# Substitutions in a nanobody against a Coriobacteriia transcriptional regulator

The target is the anaerobic benzoate catabolism transcriptional regulator from Coriobacteriia.

Target sequence: MDESRFRNTRIELGSTIKRLRVAQGLSQRKLALMIGMDYSYICNIENGRANASIDALLKIADGLGVRLRDLIP

Starting nanobody, numbered sequentially rather than by an antibody scheme: EVQLVESGGGLVQPGGSLRLSCAASGFTFSDSFFSWVRQAPGKGLEWIGRIGISGYALYNPSLKSLVTISRDNSKNTLYLQMNSLRAEDTATYYCAKSRVVLRGGIISEVFDYWGQGTTVTVSS

Backbone model:
Amino acid sequence: MDESRFRNTRIELGSTIKRLRVAQGLSQRKLALMIGMDYSYICNIENGRANASIDALLKIADGLGVRLRDLIP
Amino acid sequence: EVQLVESGGGLVQPGGSLRLSCAASGFTFSDSFFSWVRQAPGKGLEWIGRIGISGYALYNPSLKSLVTISRDNSKNTLYLQMNSLRAEDTATYYCAKSRVVLRGGIISEVFDYWGQGTTVTVSS
Repeated sequence: MDESRFRNTRIELGSTIKRLRVAQGLSQRKLALMIGMDYSYICNIENGRANASIDALLKIADGLGVRLRDLIP
Repeated sequence: EVQLVESGGGLVQPGGSLRLSCAASGFTFSDSFFSWVRQAPGKGLEWIGRIGISGYALYNPSLKSLVTISRDNSKNTLYLQMNSLRAEDTATYYCAKSRVVLRGGIISEVFDYWGQGTTVTVSS
């Protein structure tokens, strides 16, 4: 299994999350508080360091005003 | 047929409070994002805030202390609670079915359907 392909996807996903968050004026901490998620987990997801669960991505999408499909590259 | 119908507008004195309602039909309410937007006479549209599927709300920073958005999925109804109203809050208030989109690297908010509006007048 080519893990670099998975990491590239996580980086793209995280970049999309960051762009959506920043464009809406949300800090990582504010988003974390809003959706009840750990701040460092959001940080790791945005930087492509975490294998985010589906439930984590659903919470993030809801907080950012998008569907899950809009986060997936 | 998608419908959004605002109600609860009217005349209110400065310092007063008012709760607006938005009744929705023709789509899955519990699966949708909504925004409140207002337009003062002779002015452009001003975004008030958005509420997500789980009830998370994001507000225009200039209005955050004055407004609360909530939803009741069992009644297919969106609410805007407004407090400490001032003359500058006189406007037509709209609810809209909305979503944020990322298209070609550009982030925008799309308002899929709008209500007809309800008018709030703040006057002594």

Every structure and every effect on binding described here is a computational prediction, not a measurement.

## 1. F33Y

The first round adds a hydroxyl to F33, in the binder's CDR1 loop, whose ring rests against target D62, G65 and V66. According to the structural model, F33Y greatly decreases binding. The variant cannot be placed reliably on the target, perhaps because this close fit leaves no room at the ring's tip. The starting design remains the baseline.

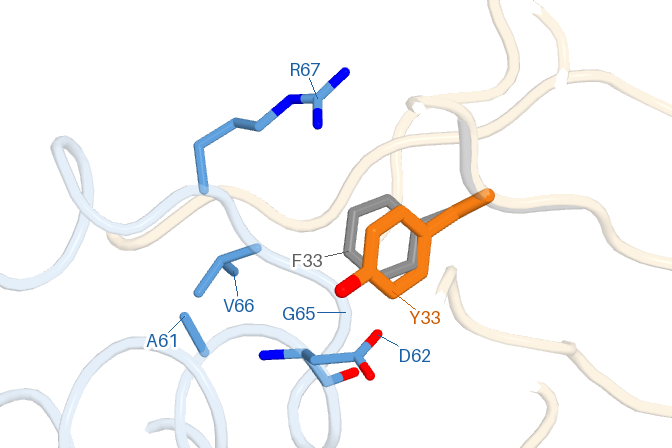
F33Y laid onto the earlier design's pose, with the old side chain gray, the new one orange and target A61, D62, G65, V66 and R67 blue. Dashes in these pictures mark polar contacts in a single prediction; only those that persist from model to model count as bonds in the text.

## 2. G52R

Binder G52, in CDR2, has no side chain and only grazes target D62. G52R renders the binder far less potent in predicted binding, with no dependable bound arrangement. Arginine might seem a good partner for aspartate, but its bulk probably keeps the loop from approaching the target. The baseline keeps G52.

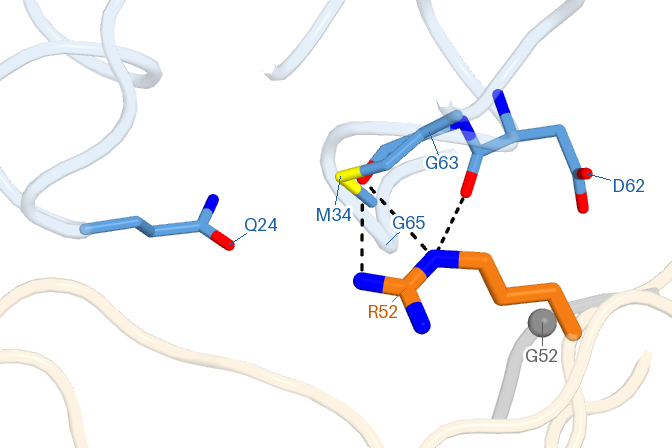
G52R with target Q24, M34, D62, G63 and G65.

## 3. S32Y and A57V

Binder S32, in CDR1, has no consistent target contact, while A57, in CDR2, brushes target M34. The binder bearing S32Y and A57V is predicted to outperform the baseline, and both substitutions are carried forward. Y32 just reaches target R67, and V57 still only brushes M34. Such light contacts do not explain the gain, and neither substitution can be credited alone.

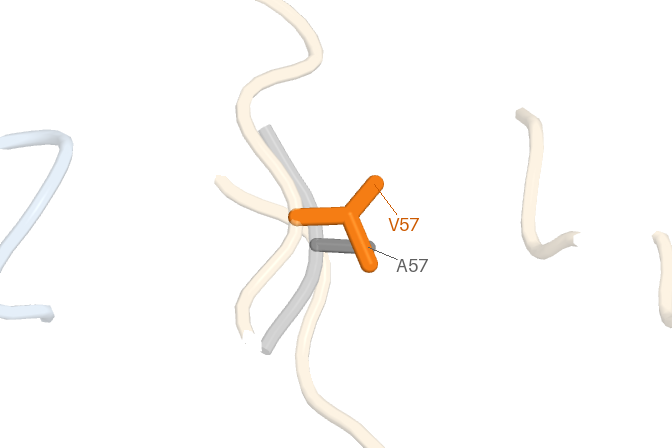
A57V, with no target residue close enough to be drawn.

## 4. Y56F and L58A

In the binder's CDR2, Y56 lies against target M34, I35 and D62, and L58 against target Q24 and L26. When it comes to Y56F with L58A, modelled binding gets much worse, and the binder's position becomes uncertain. Shortening leucine probably removes useful packing, though losing the tyrosine hydroxyl may also matter. Neither substitution is kept.

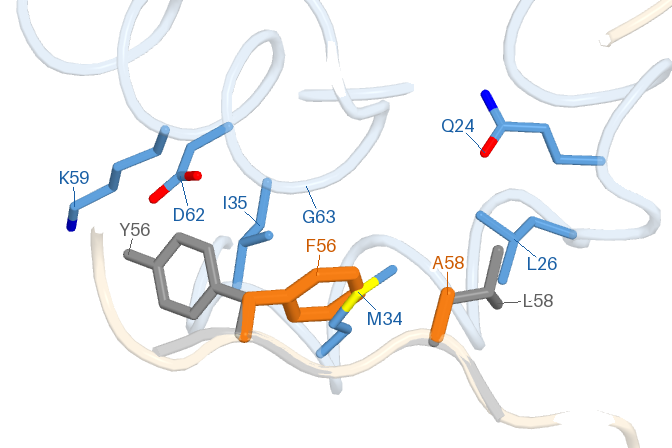
Y56F and L58A laid onto the earlier design's pose, with target residues including Q24, L26, M34, I35 and D62.

## 5. S54D and V100I

Binder S54, in CDR2, hydrogen-bonds to target D62 through both backbone and side chain. Binder V100, in CDR3, sits against target G65 and V66 and shares a backbone-to-backbone hydrogen bond with G65. In the S54D and V100I variant, the predicted interaction is greatly weakened, and no reliable complex emerges. The new aspartate could repel D62, or isoleucine could crowd the backbone pairing. The baseline stands.

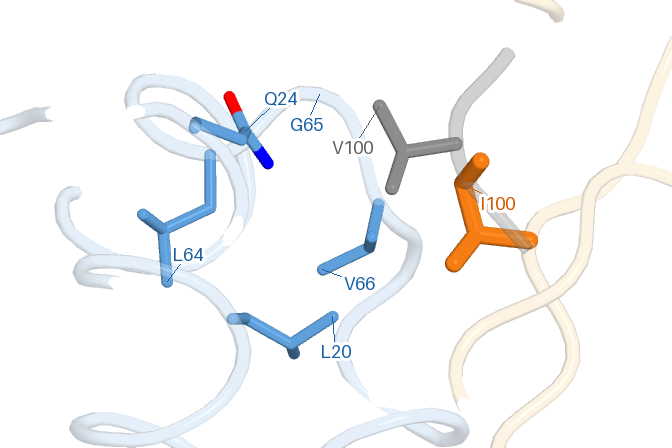
V100I with target L20, Q24, L64, G65 and V66.

## 6. L58D

This round puts a negative charge at binder L58, the CDR2 residue that leans on target Q24 and L26. According to the model, L58D sharply decreases binding and leaves the binder without a trustworthy placement. Aspartate is shorter than leucine and costly to shield from water, so this result, like round 4, suggests a need for nonpolar bulk here. L58 stays.

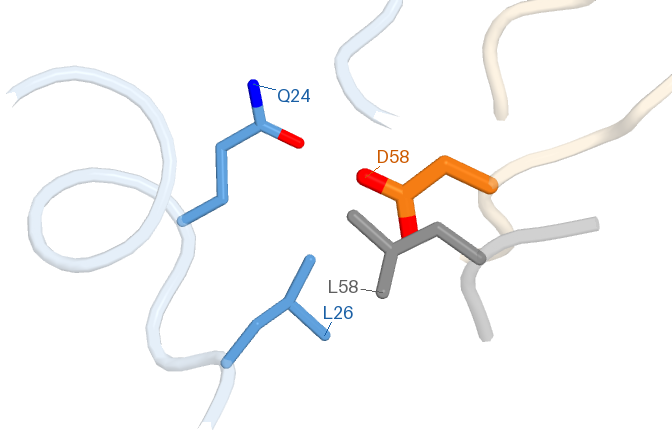
L58D with target Q24 and L26.

## 7. I107Q

Binder I107, in CDR3, lies along a target helix at R19, L20 and A23. I107Q is predicted to make the binder far less potent, and the new contacts cannot be assigned with confidence. Leucine, alanine and the carbon stem of arginine offer a largely nonpolar surface, which probably suits glutamine's amide poorly. The substitution is dropped.

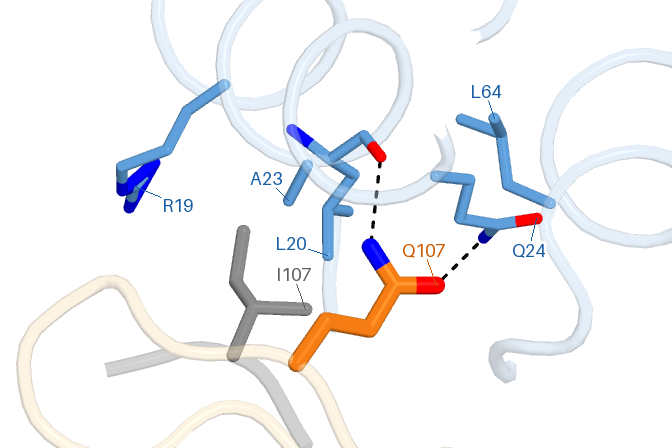
I107Q with target R19, L20, A23, Q24 and L64.

## 8. R50G

Binder R50, in CDR2, hydrogen-bonds to target Q24 and the backbone of G63, and also rests on G65. The binder bearing R50G falls far below the baseline in the prediction, with no well-defined binding mode. Glycine removes both the reach and the hydrogen-bond donors of the arginine side chain, which likely anchors this part of the interface. R50 is retained.

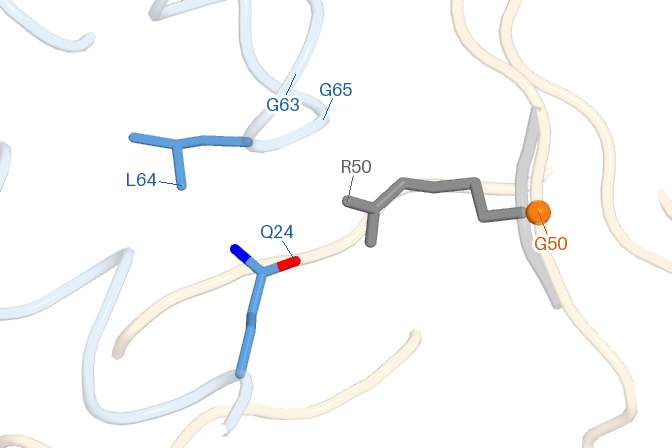
R50G laid onto the earlier design's pose, with target Q24, G63, L64 and G65.

## 9. I53H

Binder I53, in CDR2, engages target D62 through a backbone hydrogen bond. With I53H, computed binding gets much worse, so the baseline is unchanged. Yet H53 keeps that bond and adds packing against D62. The contacts do not explain the loss, a reminder that touching more of the target need not improve a design.

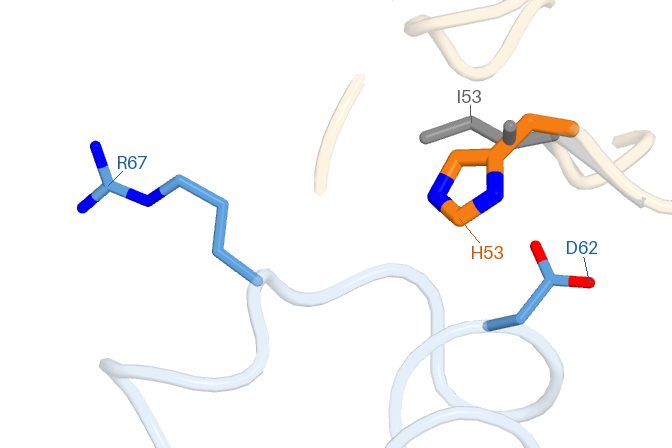
I53H with target D62 and R67.

## 10. G52R

Arginine again replaces binder G52, the CDR2 residue that skims target D62, now with Y32 and V57 present. In this G52R variant, the modelled interaction is severely weakened, and again no convincing complex forms. The likely shortage of space seems to persist in the newer baseline, which keeps its glycine.

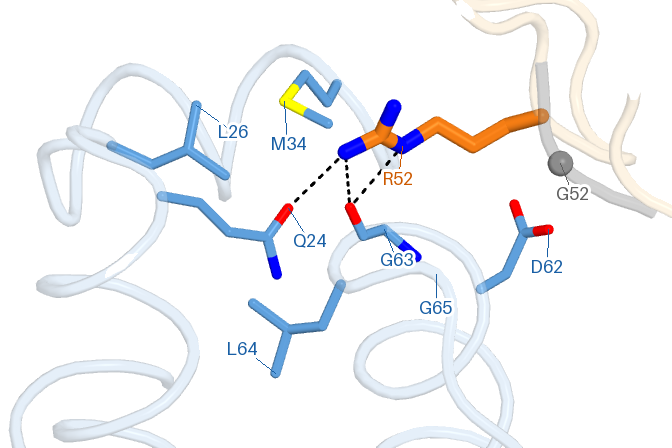
G52R with target Q24, L26, M34, D62, G63, L64 and G65.

## 11. Y56N and I107L

Binder Y56 covers target M34, I35 and D62 from CDR2, while binder I107 meets target R19, L20 and A23 from CDR3. According to the structural model, Y56N with I107L greatly decreases binding, and the bound geometry is unresolved. Losing the aromatic ring over M34 and I35 is a plausible cause, but leucine's different branching could contribute too. Both substitutions are set aside.

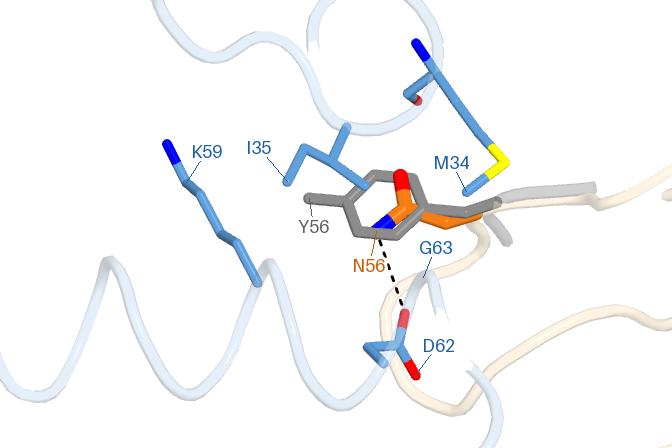
Y56N with target M34, I35, K59, D62 and G63.

## 12. Y32W

This round enlarges the aromatic side chain of binder Y32, in CDR1, which lightly touches target R67. Y32W renders the binder less potent in the prediction, so Y32 stays. Tryptophan makes the same glancing contact with R67. Its extra surface finds no new partner, and the contacts give no clear reason for the decline.

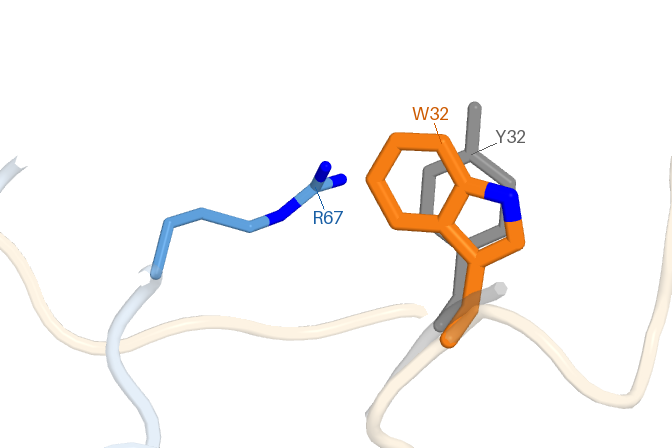
Y32W with target R67.

## 13. F33S and G52H

One substitution shrinks binder F33, which covers target D62, G65 and V66, and the other enlarges binder G52, at the edge of D62. The binder bearing F33S and G52H is predicted to underperform the baseline by a wide margin, and cannot be positioned with any certainty. Lost ring packing in CDR1 and crowding in CDR2 are both plausible causes. Neither change is carried forward.

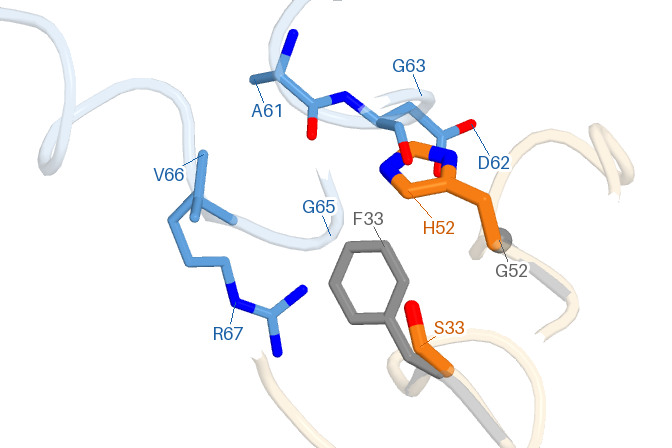
F33S and G52H laid onto the earlier design's pose, with target residues including D62, G63, G65 and V66.

## 14. I107V

Binder I107, the CDR3 contact with target R19, L20 and A23, is shortened by one carbon. When it comes to I107V, predicted binding gets better, and this variant becomes the baseline. V107 packs against the same residues. Unlike glutamine, valine preserves isoleucine's nonpolar character and its branch next to the backbone, and it may fit the helix more comfortably, though the contacts alone do not show why it is preferred.

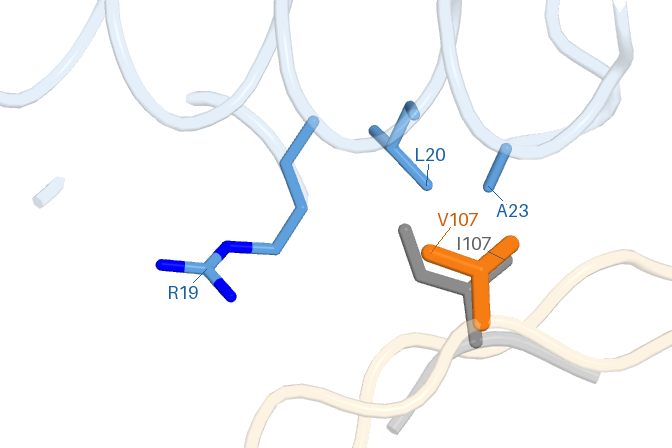
I107V with target R19, L20 and A23.

## 15. F33I and G52N

Binder F33, lying on target D62, G65 and V66, becomes isoleucine, while binder G52, just within reach of D62, becomes asparagine. In the F33I and G52N variant, the computed interaction is greatly weakened, and the baseline stands.

N52 packs against D62, but I33 retains only G65. Binder R50 loses its hold on target G63 and G65, and a backbone hydrogen bond from binder D31 to target R67 disappears. The pair seems to disturb how neighbouring residues sit, although the two effects cannot be separated.

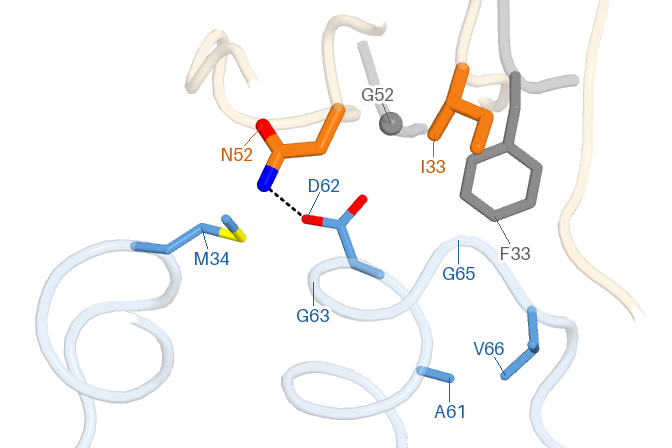
F33I and G52N with target M34, A61, D62, G63, G65 and V66.

## 16. S54L

Leucine replaces binder S54, in CDR2, whose hydroxyl and backbone both hydrogen-bond to target D62. According to the model, S54L increases binding, and it joins the baseline.

L54 gives up the side-chain hydrogen bond, keeps the backbone one and packs against D62. Nearby, binder Y56 gains a hydrogen bond to the backbone of target I35. These gains probably outweigh the lost bond, since a surface hydroxyl can often be satisfied just as well by water.

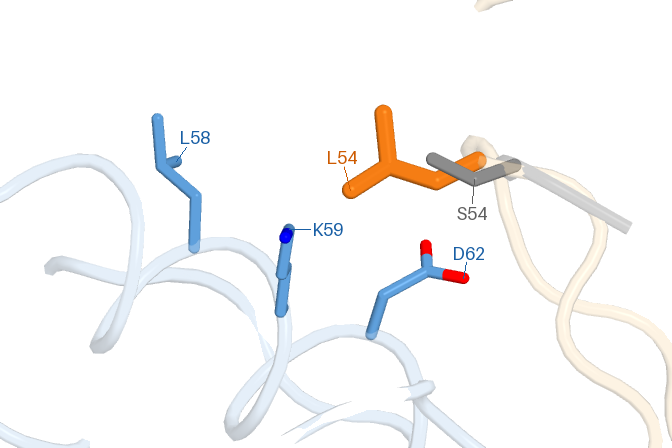
S54L with target L58, K59 and D62.

## 17. F33Q

A flexible amide side chain replaces binder F33, the CDR1 ring over target D62, G65 and V66. F33Q renders the binder less potent in modelled binding, and F33 is kept.

Q33 packs only against G65. Binder R50 stops packing there but gains a hydrogen bond to the backbone of target L64, while binder L54 and Y56 pick up target K59 and G63, respectively. These adjustments may partly offset the missing ring, which would fit a milder loss than with F33Y.

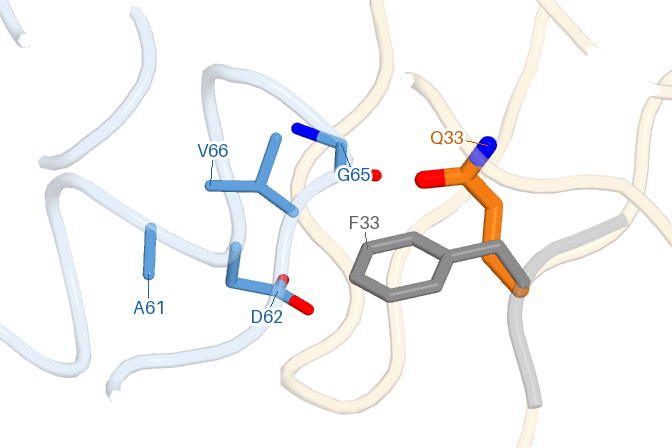
F33Q with target A61, D62, G65 and V66.

## 18. V100S and L102W

In CDR3, binder V100 pairs with the backbone of target G65 and packs against G65 and V66, while binder L102 rests on target R19. The binder bearing V100S and L102W falls far short of the baseline in predicted binding, and neither substitution is kept.

S100 preserves the G65 contacts but loses V66. W102 reaches both R19 and L20, while binder V107 loses R19. Serine may be too small and polar, or tryptophan may displace its neighbour, and this round cannot distinguish the two.

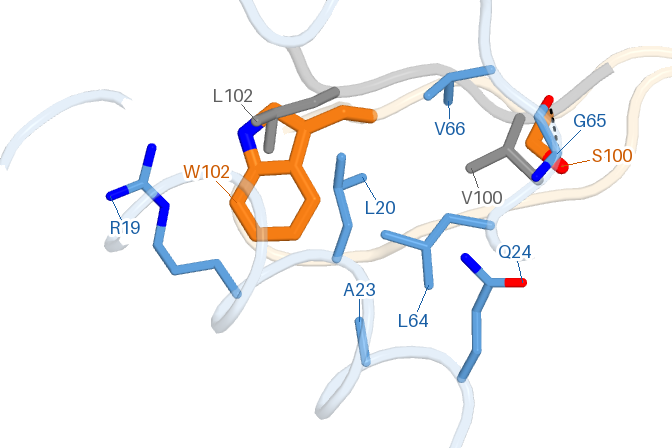
V100S and L102W with target residues including R19, L20, G65 and V66.

## What this target wants from a binder

The best design carries S32Y, S54L, A57V and I107V. It is predicted to bind far better than the starting nanobody, and its interface is modelled with confidence.

Final sequence: EVQLVESGGGLVQPGGSLRLSCAASGFTFSDYFFSWVRQAPGKGLEWIGRIGILGYVLYNPSLKSLVTISRDNSKNTLYLQMNSLRAEDTATYYCAKSRVVLRGGIVSEVFDYWGQGTTVTVSS

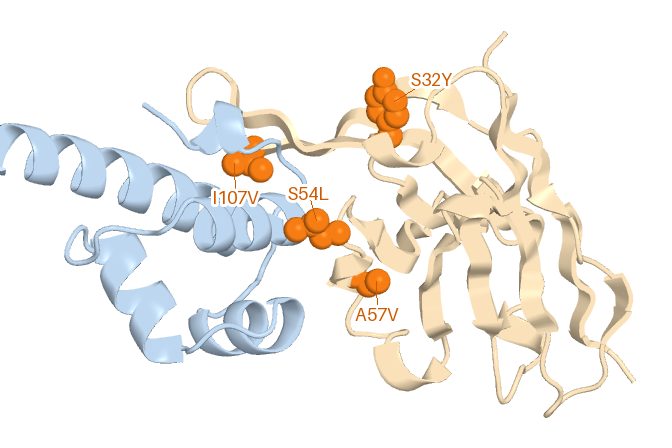
The whole final complex, with the target pale blue, the binder pale orange and the side chains that differ from the start as orange spheres.

The predictions favor a binder that grips the target's helix end and following loop, from D62 to R67. Phenylalanine at binder position 33 supplies a flat packing surface, and arginine at 50 hydrogen-bonds to target Q24 and G63. The backbones of binder residues 31, 53, 54 and 100 add further hydrogen bonds, so loop shape probably matters alongside side-chain chemistry. Glycine is favored at 52, isoleucine at 53 and leucine at 54. Valine is the safest choice at 100, though its replacements appear only in paired substitutions.

Largely nonpolar contacts flank this centre. Binder Y56 lays an aromatic ring over target M34 and I35, and binder L58 covers target Q24, L26 and M34. From CDR3, L102 meets target R19, and a compact valine at 107 best suits R19, L20 and A23. Binder Y32 and V57 are favored as a pair, with their separate contributions unknown.

At the binder's positions, the predictions argue against bulk at 52, removing the arginine at 50, a negative charge at 58 and polar replacements at 33 or 107, as well as histidine at 53 and tryptophan at 32. They favor modest, well-fitting, mostly nonpolar changes that leave the backbone hydrogen bonds intact.